The binder covers the face of a helix on an IS200-like transposase, together with a neighbouring strand and parts of nearby helices. This surface mixes aliphatic and aromatic side chains with a patch of charged ones. The binder is a nanobody, and residues are numbered sequentially along each chain, not by an antibody scheme.

Target sequence: MALWRLYYHLIWATKERQPLITCDRETQLYSYIIGKADELGSIIHAIGGVENHIHLVASIPPKLSISDFVQNIKGSSAHYLNHLSSEQDAFGWQRGYGVFSLVFLLLSQYILTFSYQVR

Starting binder sequence: QWQLVESGGGLVQAGGSLRLSCTASGFTYPIQLMGWYRQTAGNEREWVAWITIDGYTDYADSVKGRFTISRDNAKNTVYLQMNSLKPEDTAVYYCAADALTGGGRFLEKYWGQGTPVTVSS

Structure prediction before any mutation:
Amino acid sequence: MALWRLYYHLIWATKERQPLITCDRETQLYSYIIGKADELGSIIHAIGGVENHIHLVASIPPKLSISDFVQNIKGSSAHYLNHLSSEQDAFGWQRGYGVFSLVFLLLSQYILTFSYQVR
Amino acid sequence: QWQLVESGGGLVQAGGSLRLSCTASGFTYPIQLMGWYRQTAGNEREWVAWITIDGYTDYADSVKGRFTISRDNAKNTVYLQMNSLKPEDTAVYYCAADALTGGGRFLEKYWGQGTPVTVSS
Repeated sequence: MALWRLYYHLIWATKERQPLITCDRETQLYSYIIGKADELGSIIHAIGGVENHIHLVASIPPKLSISDFVQNIKGSSAHYLNHLSSEQDAFGWQRGYGVFSLVFLLLSQYILTFSYQVR
Repeated sequence: QWQLVESGGGLVQAGGSLRLSCTASGFTYPIQLMGWYRQTAGNEREWVAWITIDGYTDYADSVKGRFTISRDNAKNTVYLQMNSLKPEDTAVYYCAADALTGGGRFLEKYWGQGTPVTVSS
């Protein structure tokens, strides 16, 4: 197994930036994403956002592309939220995502800013 | 001062059942996810099951239909009901919790001490 210590800041929005991440959905969504990342051999270091987008700080194993990781997380989490209740607005993500690499020495300061940043 | 305390391991005959429990204490911030892993000698820890804060569960294929994870949020306790046990299920079982640290800024995975399970044929 290769040794890897790569950190990515990932960001993506809800469909048409609608305010679909309600307070109750937020708790469910974040817990689910952490579990799903675990199944993919990935590590979530921080997760947060507002009603219309999400931020992750993650380490992704080299065998899994960033694109595949994001597709898995987005697809499964939308499916999950839609299965919880058919009476809420349909949940969907906007196509695409942003990704930035992080320098480890600045990670703790970056995560502090991330947790309080405008979403 | 955080603790994850596992119990319920032991020796059981194939086809039998065991119930593992893991109680979390001393965490400053809410635990985001709890789960169970297992490890045999010379191998990496293998994911078994996790449960979300709202009770949604998922399982490794090798245990689906035989194992059930549940939680009691009031007691900060997660359980693993293991039915129809096989010799292949012999391992040290670890409780895991994903919880915030660093003033609520970092997410880290915390591990229990492990509880041995032996399934004899």

All structures and outcomes here are computed predictions, and none has been measured. Each round ranks a variant against the running best, which changes only when substitutions are carried forward.

## Round 1: Position 52

In CDR2, binder Thr52 rests against target Ser31. Does changing threonine 52 to serine impair binding?

Yes, predicted binding is greatly impaired, and the model cannot place the variant reliably. Serine lacks only a methyl group, which suggests that nonpolar bulk matters here.

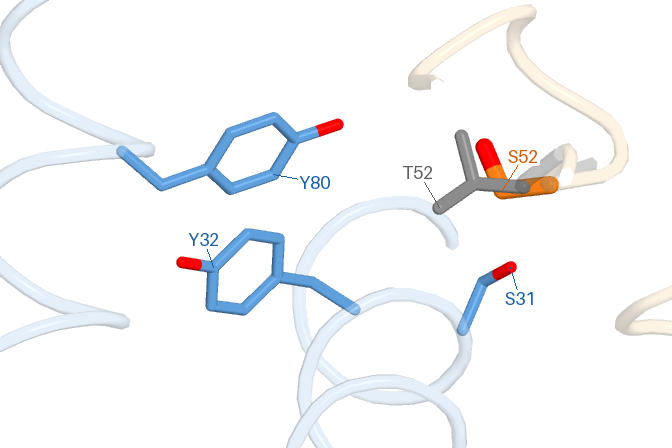
Threonine 52 to serine, overlaid on the earlier pose near target Ser31, Tyr32 and Tyr80, with the old side chain gray, the new one orange and target residues blue. The close-ups each come from a single predicted structure, whose polar contacts are dashed; only those that persist from model to model count as bonds in the text.

## Round 2: Position 106

In CDR3, binder Phe106 touches target Ser108 and Ile111. What is the effect of phenylalanine 106 to isoleucine?

Positive, the model predicts, and the substitution is carried forward. Ile106 keeps the contact with target Ile111. Binder Leu100 now meets target Ile47, while binder Arg105 gains a backbone hydrogen bond to Ile47 and touches target Phe114. The smaller side chain probably lets CDR3 settle against the strand.

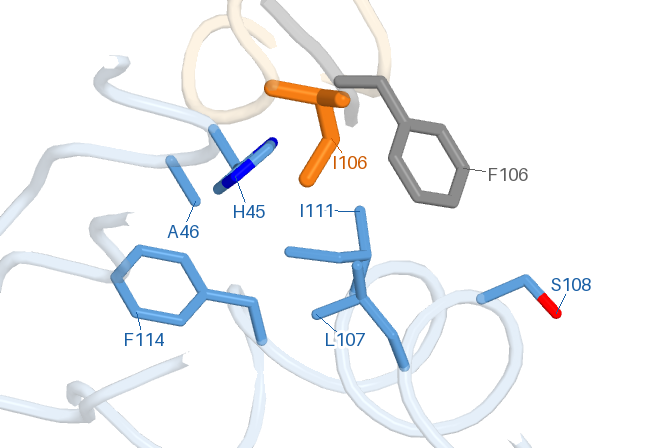
Phenylalanine 106 to isoleucine, near target Ser108, Ile111 and Phe114.

## Round 3: Position 58

Binder Asp58, in CDR2, forms a salt bridge with target Lys36 but lies against the like-charged Glu39. Does the aspartate 58 to phenylalanine variant gain or lose affinity?

It loses predicted affinity. The ring touches target Tyr32, Gly35, Lys36 and Glu39, but may crowd its own neighbours. Binder Trp50 shifts from target Tyr32 toward Asp38 and loses its hydrogen bond to the Gly35 backbone, while binder Tyr37 loses its bond to Asp38.

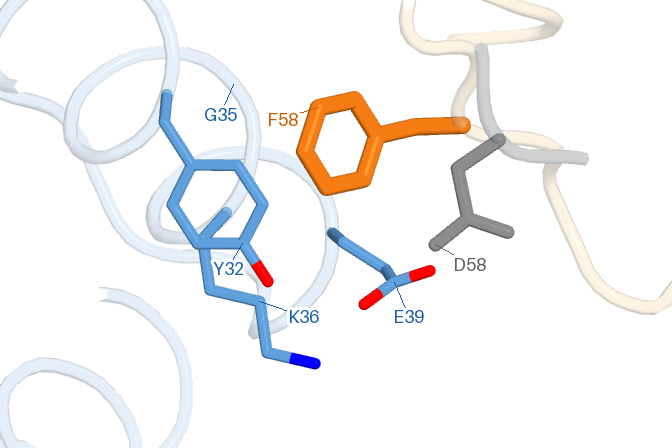
Aspartate 58 to phenylalanine, beside target Tyr32, Gly35, Lys36 and Glu39.

## Round 4: Position 98

Binder Asp98, in CDR3, touches target Ile34 and sits near target Asp38. What is the expected effect of aspartate 98 to serine?

It is expected to enhance binding and is carried forward. Ser98 only grazes Ile34, so the gain probably comes from removing repulsion between neighbouring negative charges.

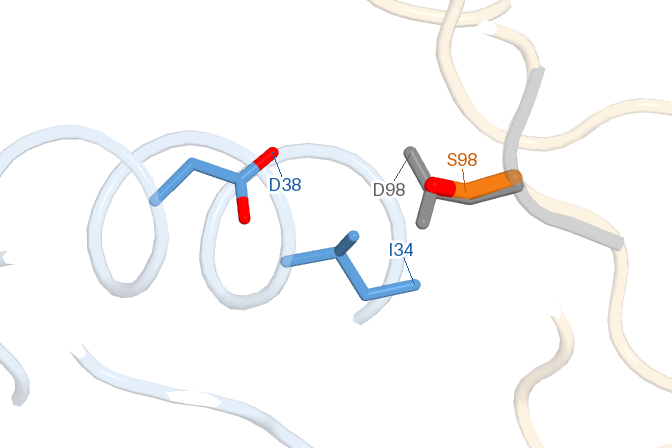
Aspartate 98 to serine, with target Ile34 and Asp38.

## Round 5: Positions 50 and 104

Binder Trp50, in CDR2, lies across target Tyr32, Gly35 and Glu39, hydrogen bonding to Glu39 and the Gly35 backbone. Binder Gly104, in CDR3, brushes target Ile47. Does combining tryptophan 50 to isoleucine with glycine 104 to tryptophan weaken binding?

Yes, severely in the prediction, and no dependable pose emerges. Losing the broad ring or adding bulk to CDR3 could each be responsible.

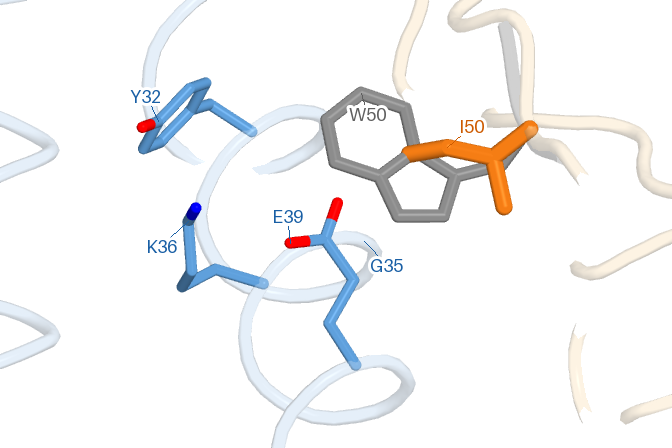
Tryptophan 50 to isoleucine, near target Tyr32, Gly35 and Glu39.

## Round 6: Position 50

Binder Trp50 again starts against target Tyr32, Gly35 and Glu39. Does tryptophan 50 to leucine, on its own, impair binding?

Yes, modelled binding is much poorer. The binder adopts a different pose, with its Leu50 against target His53. Target Gly35 has no side chain, and a flat ring probably covers that stretch of helix better than a branched group can.

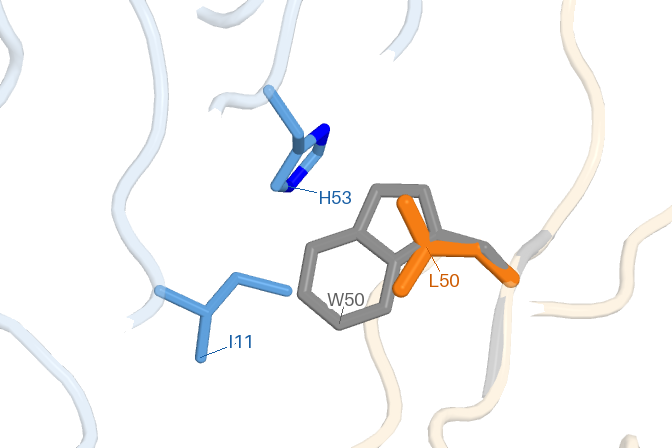
Tryptophan 50 to leucine, with the earlier binder overlaid on the variant's pose near target Ile11 and His53.

## Round 7: Position 33

In CDR1, binder Leu33 contacts target Ile34 and Gly35. What is the effect of leucine 33 to phenylalanine?

Strongly negative, by prediction. Phe33 keeps those contacts and reaches target Asp38, but binder Trp50 no longer rests on target Glu39. The larger ring may be too much for the space it shares with Trp50.

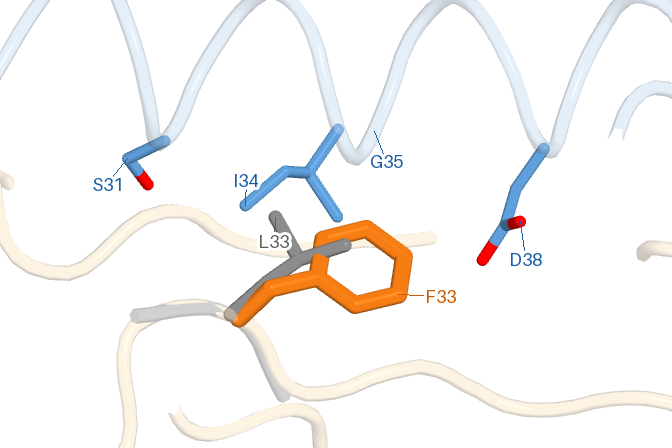
Leucine 33 to phenylalanine, beside target Ile34, Gly35 and Asp38.

## Round 8: Position 56

Binder Tyr56, in CDR2, leans on target Tyr32 and Tyr80. Does the tyrosine 56 to histidine variant gain or lose affinity?

Neither; predicted affinity is about the same, and the running best stands. His56 meets the same tyrosines, so a smaller aromatic ring appears sufficient.

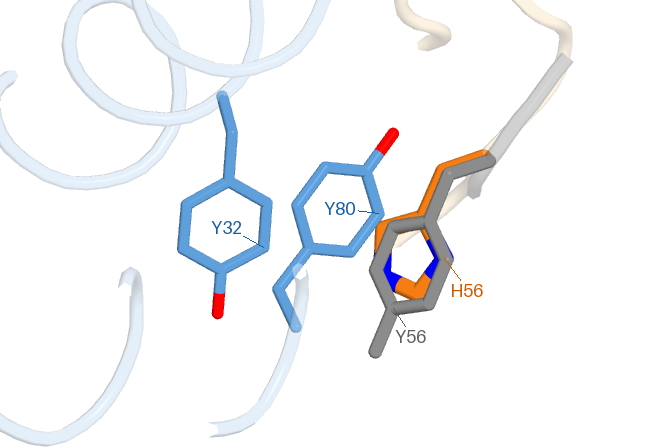
Tyrosine 56 to histidine, with target Tyr32 and Tyr80.

## Round 9: Positions 50 and 100

Binder Trp50 covers the helix around target Gly35, and binder Leu100, in CDR3, touches target Tyr30 and Ile47. What should we expect from tryptophan 50 to tyrosine with leucine 100 to methionine?

Little effect on binding is expected, and neither is kept. Tyr50 retains only the Gly35 contact, Met100 skims Ile47, and binder Arg105 leaves target Ser115. The thinner contacts do not explain the tie, but comparison with leucine at 50 suggests that an aromatic ring matters more there than hydrogen bonds.

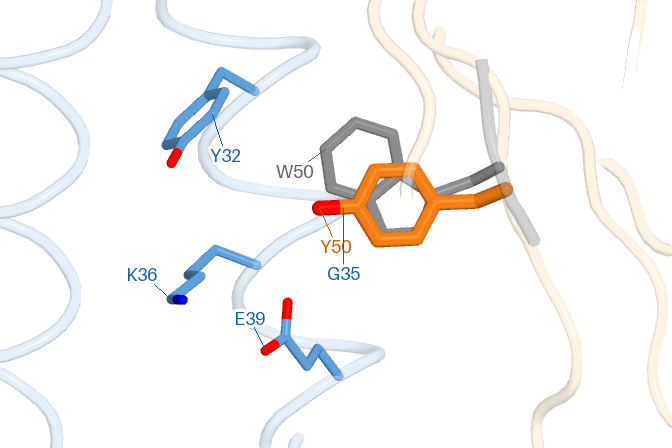
Tryptophan 50 to tyrosine, near target Tyr32, Gly35 and Glu39.

## Round 10: Positions 52 and 53

Binder Thr52 and Ile53 both touch target Ser31. Ile53 also bonds to it through the backbone and reaches target Thr27. Does threonine 52 to isoleucine with isoleucine 53 to asparagine weaken binding?

No, the pair strengthens predicted binding, and both are carried forward. Ile52 spans target Ser31, Tyr32 and Tyr80, while Asn53 makes no lasting contact. Binder Gln32 gains a hydrogen bond to Ser31, and binder Leu33 leaves target Gly35. Nonpolar contact with the tyrosines is a plausible cause, though neither substitution is tested alone.

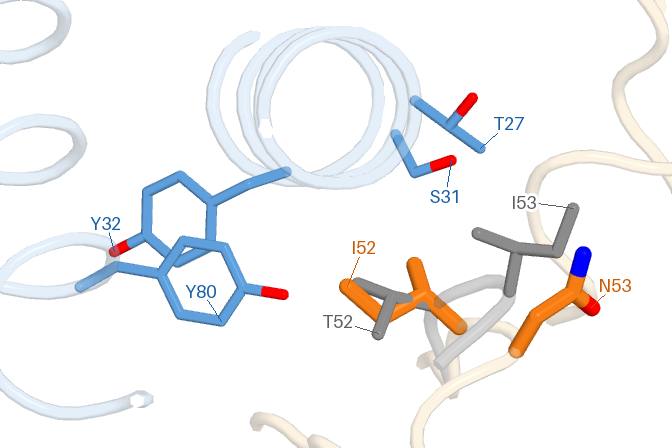
Threonine 52 to isoleucine and isoleucine 53 to asparagine, with target Thr27, Ser31, Tyr32 and Tyr80.

## Round 11: Positions 106 and 109

In CDR3, binder Ile106 touches target Ile111, and binder Lys109 forms a salt bridge with target Asp38. Does isoleucine 106 to threonine with lysine 109 to tyrosine impair binding?

Yes, computed binding is impaired. Thr106 still meets Ile111, while Tyr109 trades the salt bridge for contact with target Ile43 and a hydrogen bond to the target's Ile44 backbone. The lost charge pair, the more polar residue at 106, or both may be the cost.

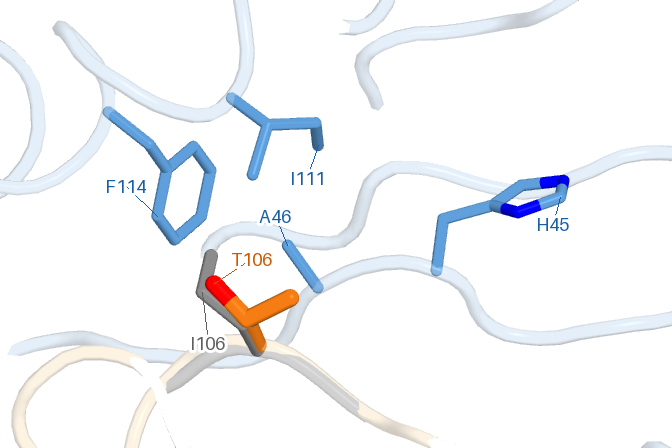
Isoleucine 106 to threonine, near target Ile111 and Phe114.

## Round 12: Positions 52 and 109

Binder Ile52 sits against target Ser31, Tyr32 and Tyr80, and binder Lys109 pairs with target Asp38. What is the effect of isoleucine 52 to asparagine with lysine 109 to histidine?

Very negative, in the model. Asn52 swaps its packing for a hydrogen bond to Tyr80. His109 meets target Ile43 and bonds to the Ile44 backbone, and binder Leu100 loses target Ile47. The new bonds apparently cannot repay the lost nonpolar contact and salt bridge, though each substitution's share is unknown.

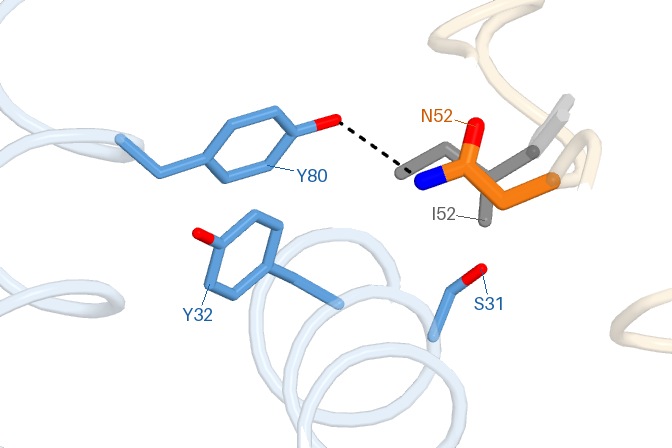
Isoleucine 52 to asparagine, beside target Ser31, Tyr32 and Tyr80.

## Round 13: Positions 54 and 105

Binder Asp54, in CDR2, hydrogen bonds to target Tyr80. Binder Arg105 pairs backbones with target Ile47 and touches target Phe114 and Ser115. Is affinity gained or lost by aspartate 54 to tryptophan with arginine 105 to methionine?

Predicted affinity is lost. Met105 keeps the arginine's contacts and adds target Val118. Trp54 touches target Thr27 and Gln28 without the Tyr80 bond, and binder Ile52 loses target Tyr32. This points tentatively to the CDR2 change.

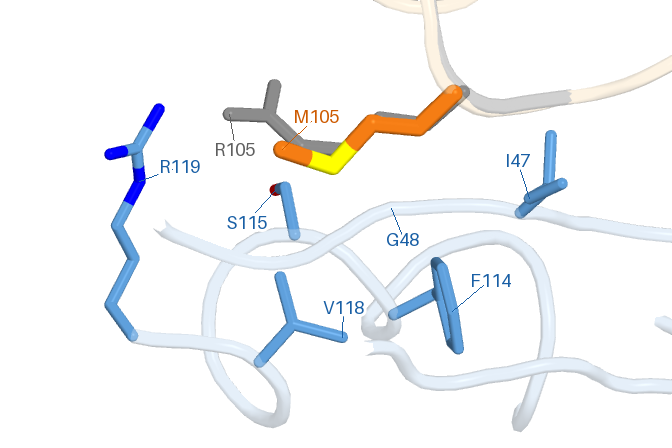
Arginine 105 to methionine, with target Ile47, Phe114, Ser115 and Val118.

## Round 14: Position 107

Binder Leu107, in CDR3, nestles against target Ile34 and Ile44 and pairs backbones with target His45. What is the expected effect of leucine 107 to lysine?

It is expected to diminish binding greatly. Lys107 still touches both isoleucines and forms a salt bridge with target Asp38. However, the His45 bond disappears, as does the backbone bond from binder Gln32 to target Ser31. A charge in this nonpolar spot probably pulls the loop out of place.

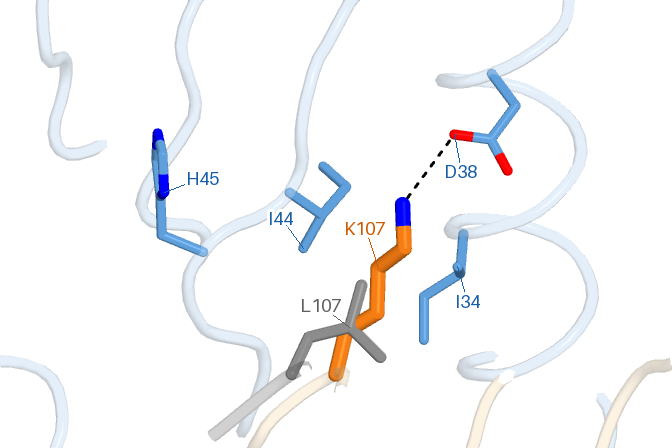
Leucine 107 to lysine, near target Ile34, Asp38, Ile44 and His45.

## Round 15: Positions 105 and 107

Binder Arg105 and Leu107 bond to the target's backbone at Ile47 and His45, respectively. Does arginine 105 to asparagine with leucine 107 to glycine weaken binding?

Yes, the model says it does. Both new residues make only glancing contacts, the strand bonds vanish, and binder Gln32 lets go of target Ser31 and Ile34. Glycine's flexibility and missing side chain could explain this, but its effect is not isolated.

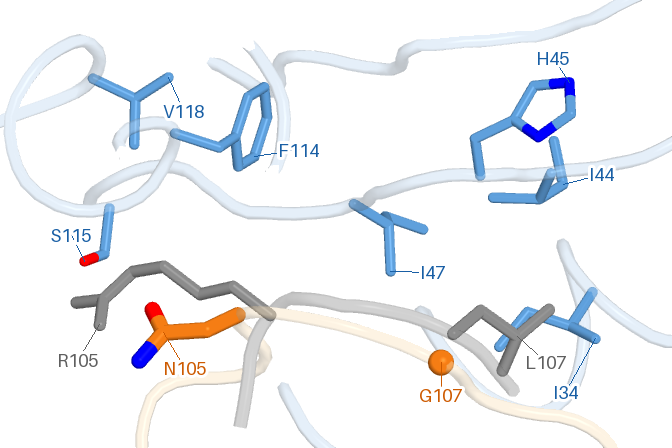
Arginine 105 to asparagine and leucine 107 to glycine, with target Ile34, Ile44, Ile47 and Phe114.

## Round 16: Position 56

Binder Tyr56 still lies against target Tyr32 and Tyr80. Does tyrosine 56 to phenylalanine impair binding?

No; predicted binding is essentially intact, and the running best stands. Phe56 keeps both contacts, suggesting that the hydroxyl contributes little.

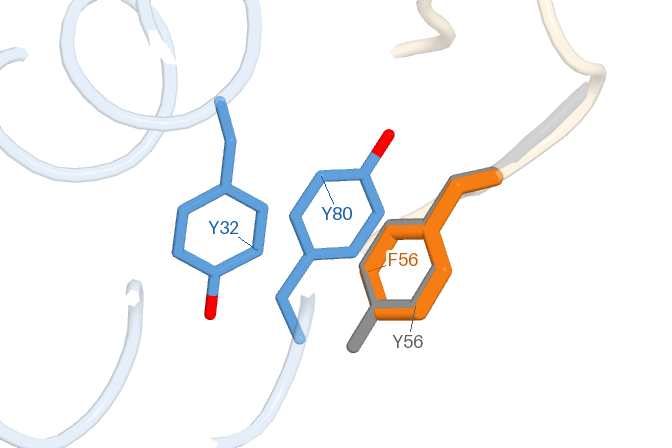
Tyrosine 56 to phenylalanine, beside target Tyr32 and Tyr80.

## Round 17: Position 106

Binder Ile106 contacts target Ile111. What is the effect of isoleucine 106 to leucine?

Neutral, by prediction, so isoleucine stays. Leu106 touches the same residue, and the branching of this medium-sized aliphatic group seems unimportant.

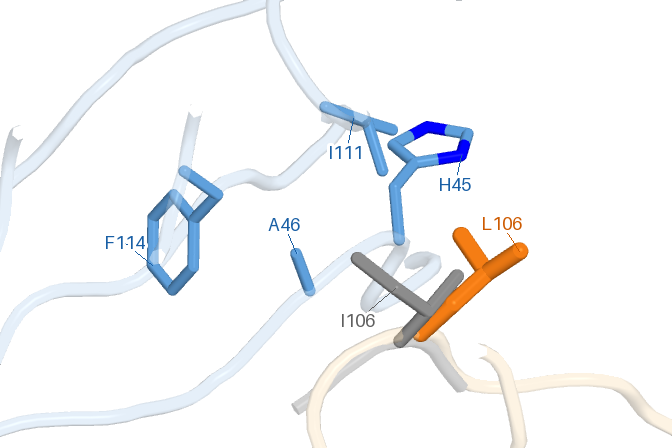
Isoleucine 106 to leucine, near target Ile111 and Phe114.

## Round 18: Position 56

The ring of binder Tyr56 meets target Tyr32 and Tyr80. Does the tyrosine 56 to serine variant gain or lose affinity?

It loses a great deal of predicted affinity and has no well-defined pose. Since histidine and phenylalanine are tolerated, the missing ring is the likely cause.

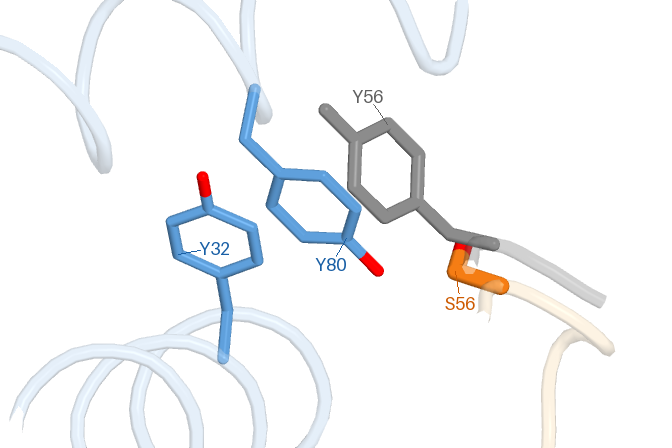
Tyrosine 56 to serine, with target Tyr32 and Tyr80.

## Round 19: Positions 58 and 105

Binder Asp58 lies against target Glu39, and binder Arg105 contacts target Ile47, Phe114 and Ser115. What should we expect from aspartate 58 to lysine with arginine 105 to asparagine?

No clear effect on binding is expected, and neither is kept. Lys58 forms a salt bridge with Glu39 but approaches target Lys36, so attraction and repulsion may cancel. Asn105 preserves the arginine's contacts and adds hydrogen bonds to Ser115 and the Ile47 backbone, hinting that glycine is the costlier substitution in round 15.

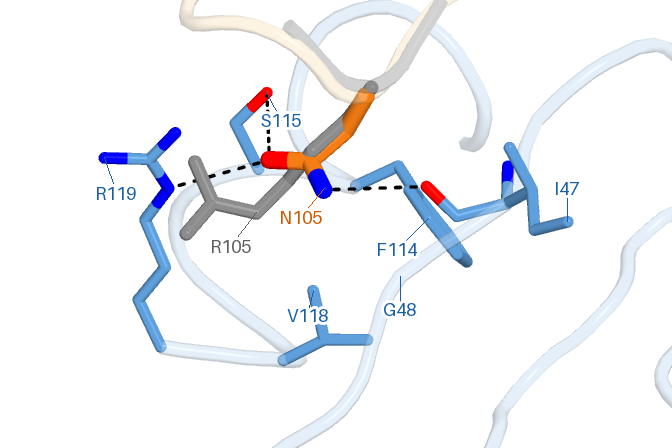
Arginine 105 to asparagine, near target Ile47, Phe114 and Ser115.

## The overall best

The round 10 design ranks highest, with predicted binding far better than the start. It carries threonine 52 to isoleucine, isoleucine 53 to asparagine, aspartate 98 to serine and phenylalanine 106 to isoleucine, and its interface is modelled with confidence.

Final binder sequence: QWQLVESGGGLVQAGGSLRLSCTASGFTYPIQLMGWYRQTAGNEREWVAWIINDGYTDYADSVKGRFTISRDNAKNTVYLQMNSLKPEDTAVYYCAASALTGGGRILEKYWGQGTPVTVSS

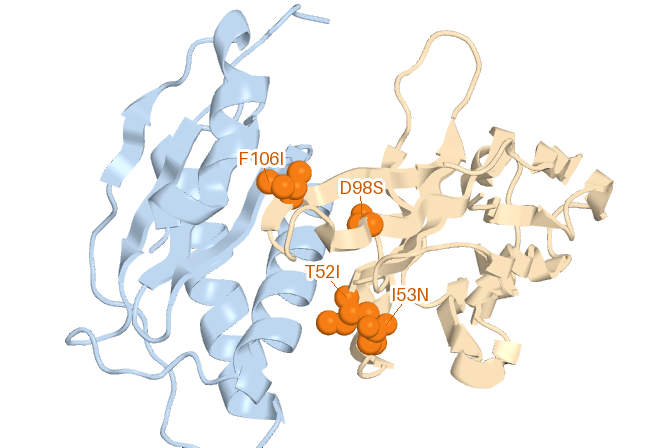
The final complex, with the target pale blue, the binder pale orange and side chains that differ from the start as orange spheres.

## What this target wants

In the binder's CDR2, the predictions favor aromatic rings at 50, over target Gly35, and at 56, against target Tyr32 and Tyr80. Beside them they favor isoleucine at 52, tested with asparagine at 53, and probably aspartate at 54.

In CDR3, they favor leucine at 107, a medium aliphatic residue at 106, and backbone bonds to the target strand at His45 and Ile47. Near target Asp38, neutral serine beats aspartate at binder position 98, and binder Lys109 appears worth keeping, though it is replaced only in paired substitutions.

They disfavor aliphatic residues at binder position 50, small polar ones at 52 or 56, phenylalanine at 33 or 58, and lysine or probably glycine at 107. Added contacts tend not to help predicted binding when they disturb the ring over the helix or the bonds along the strand.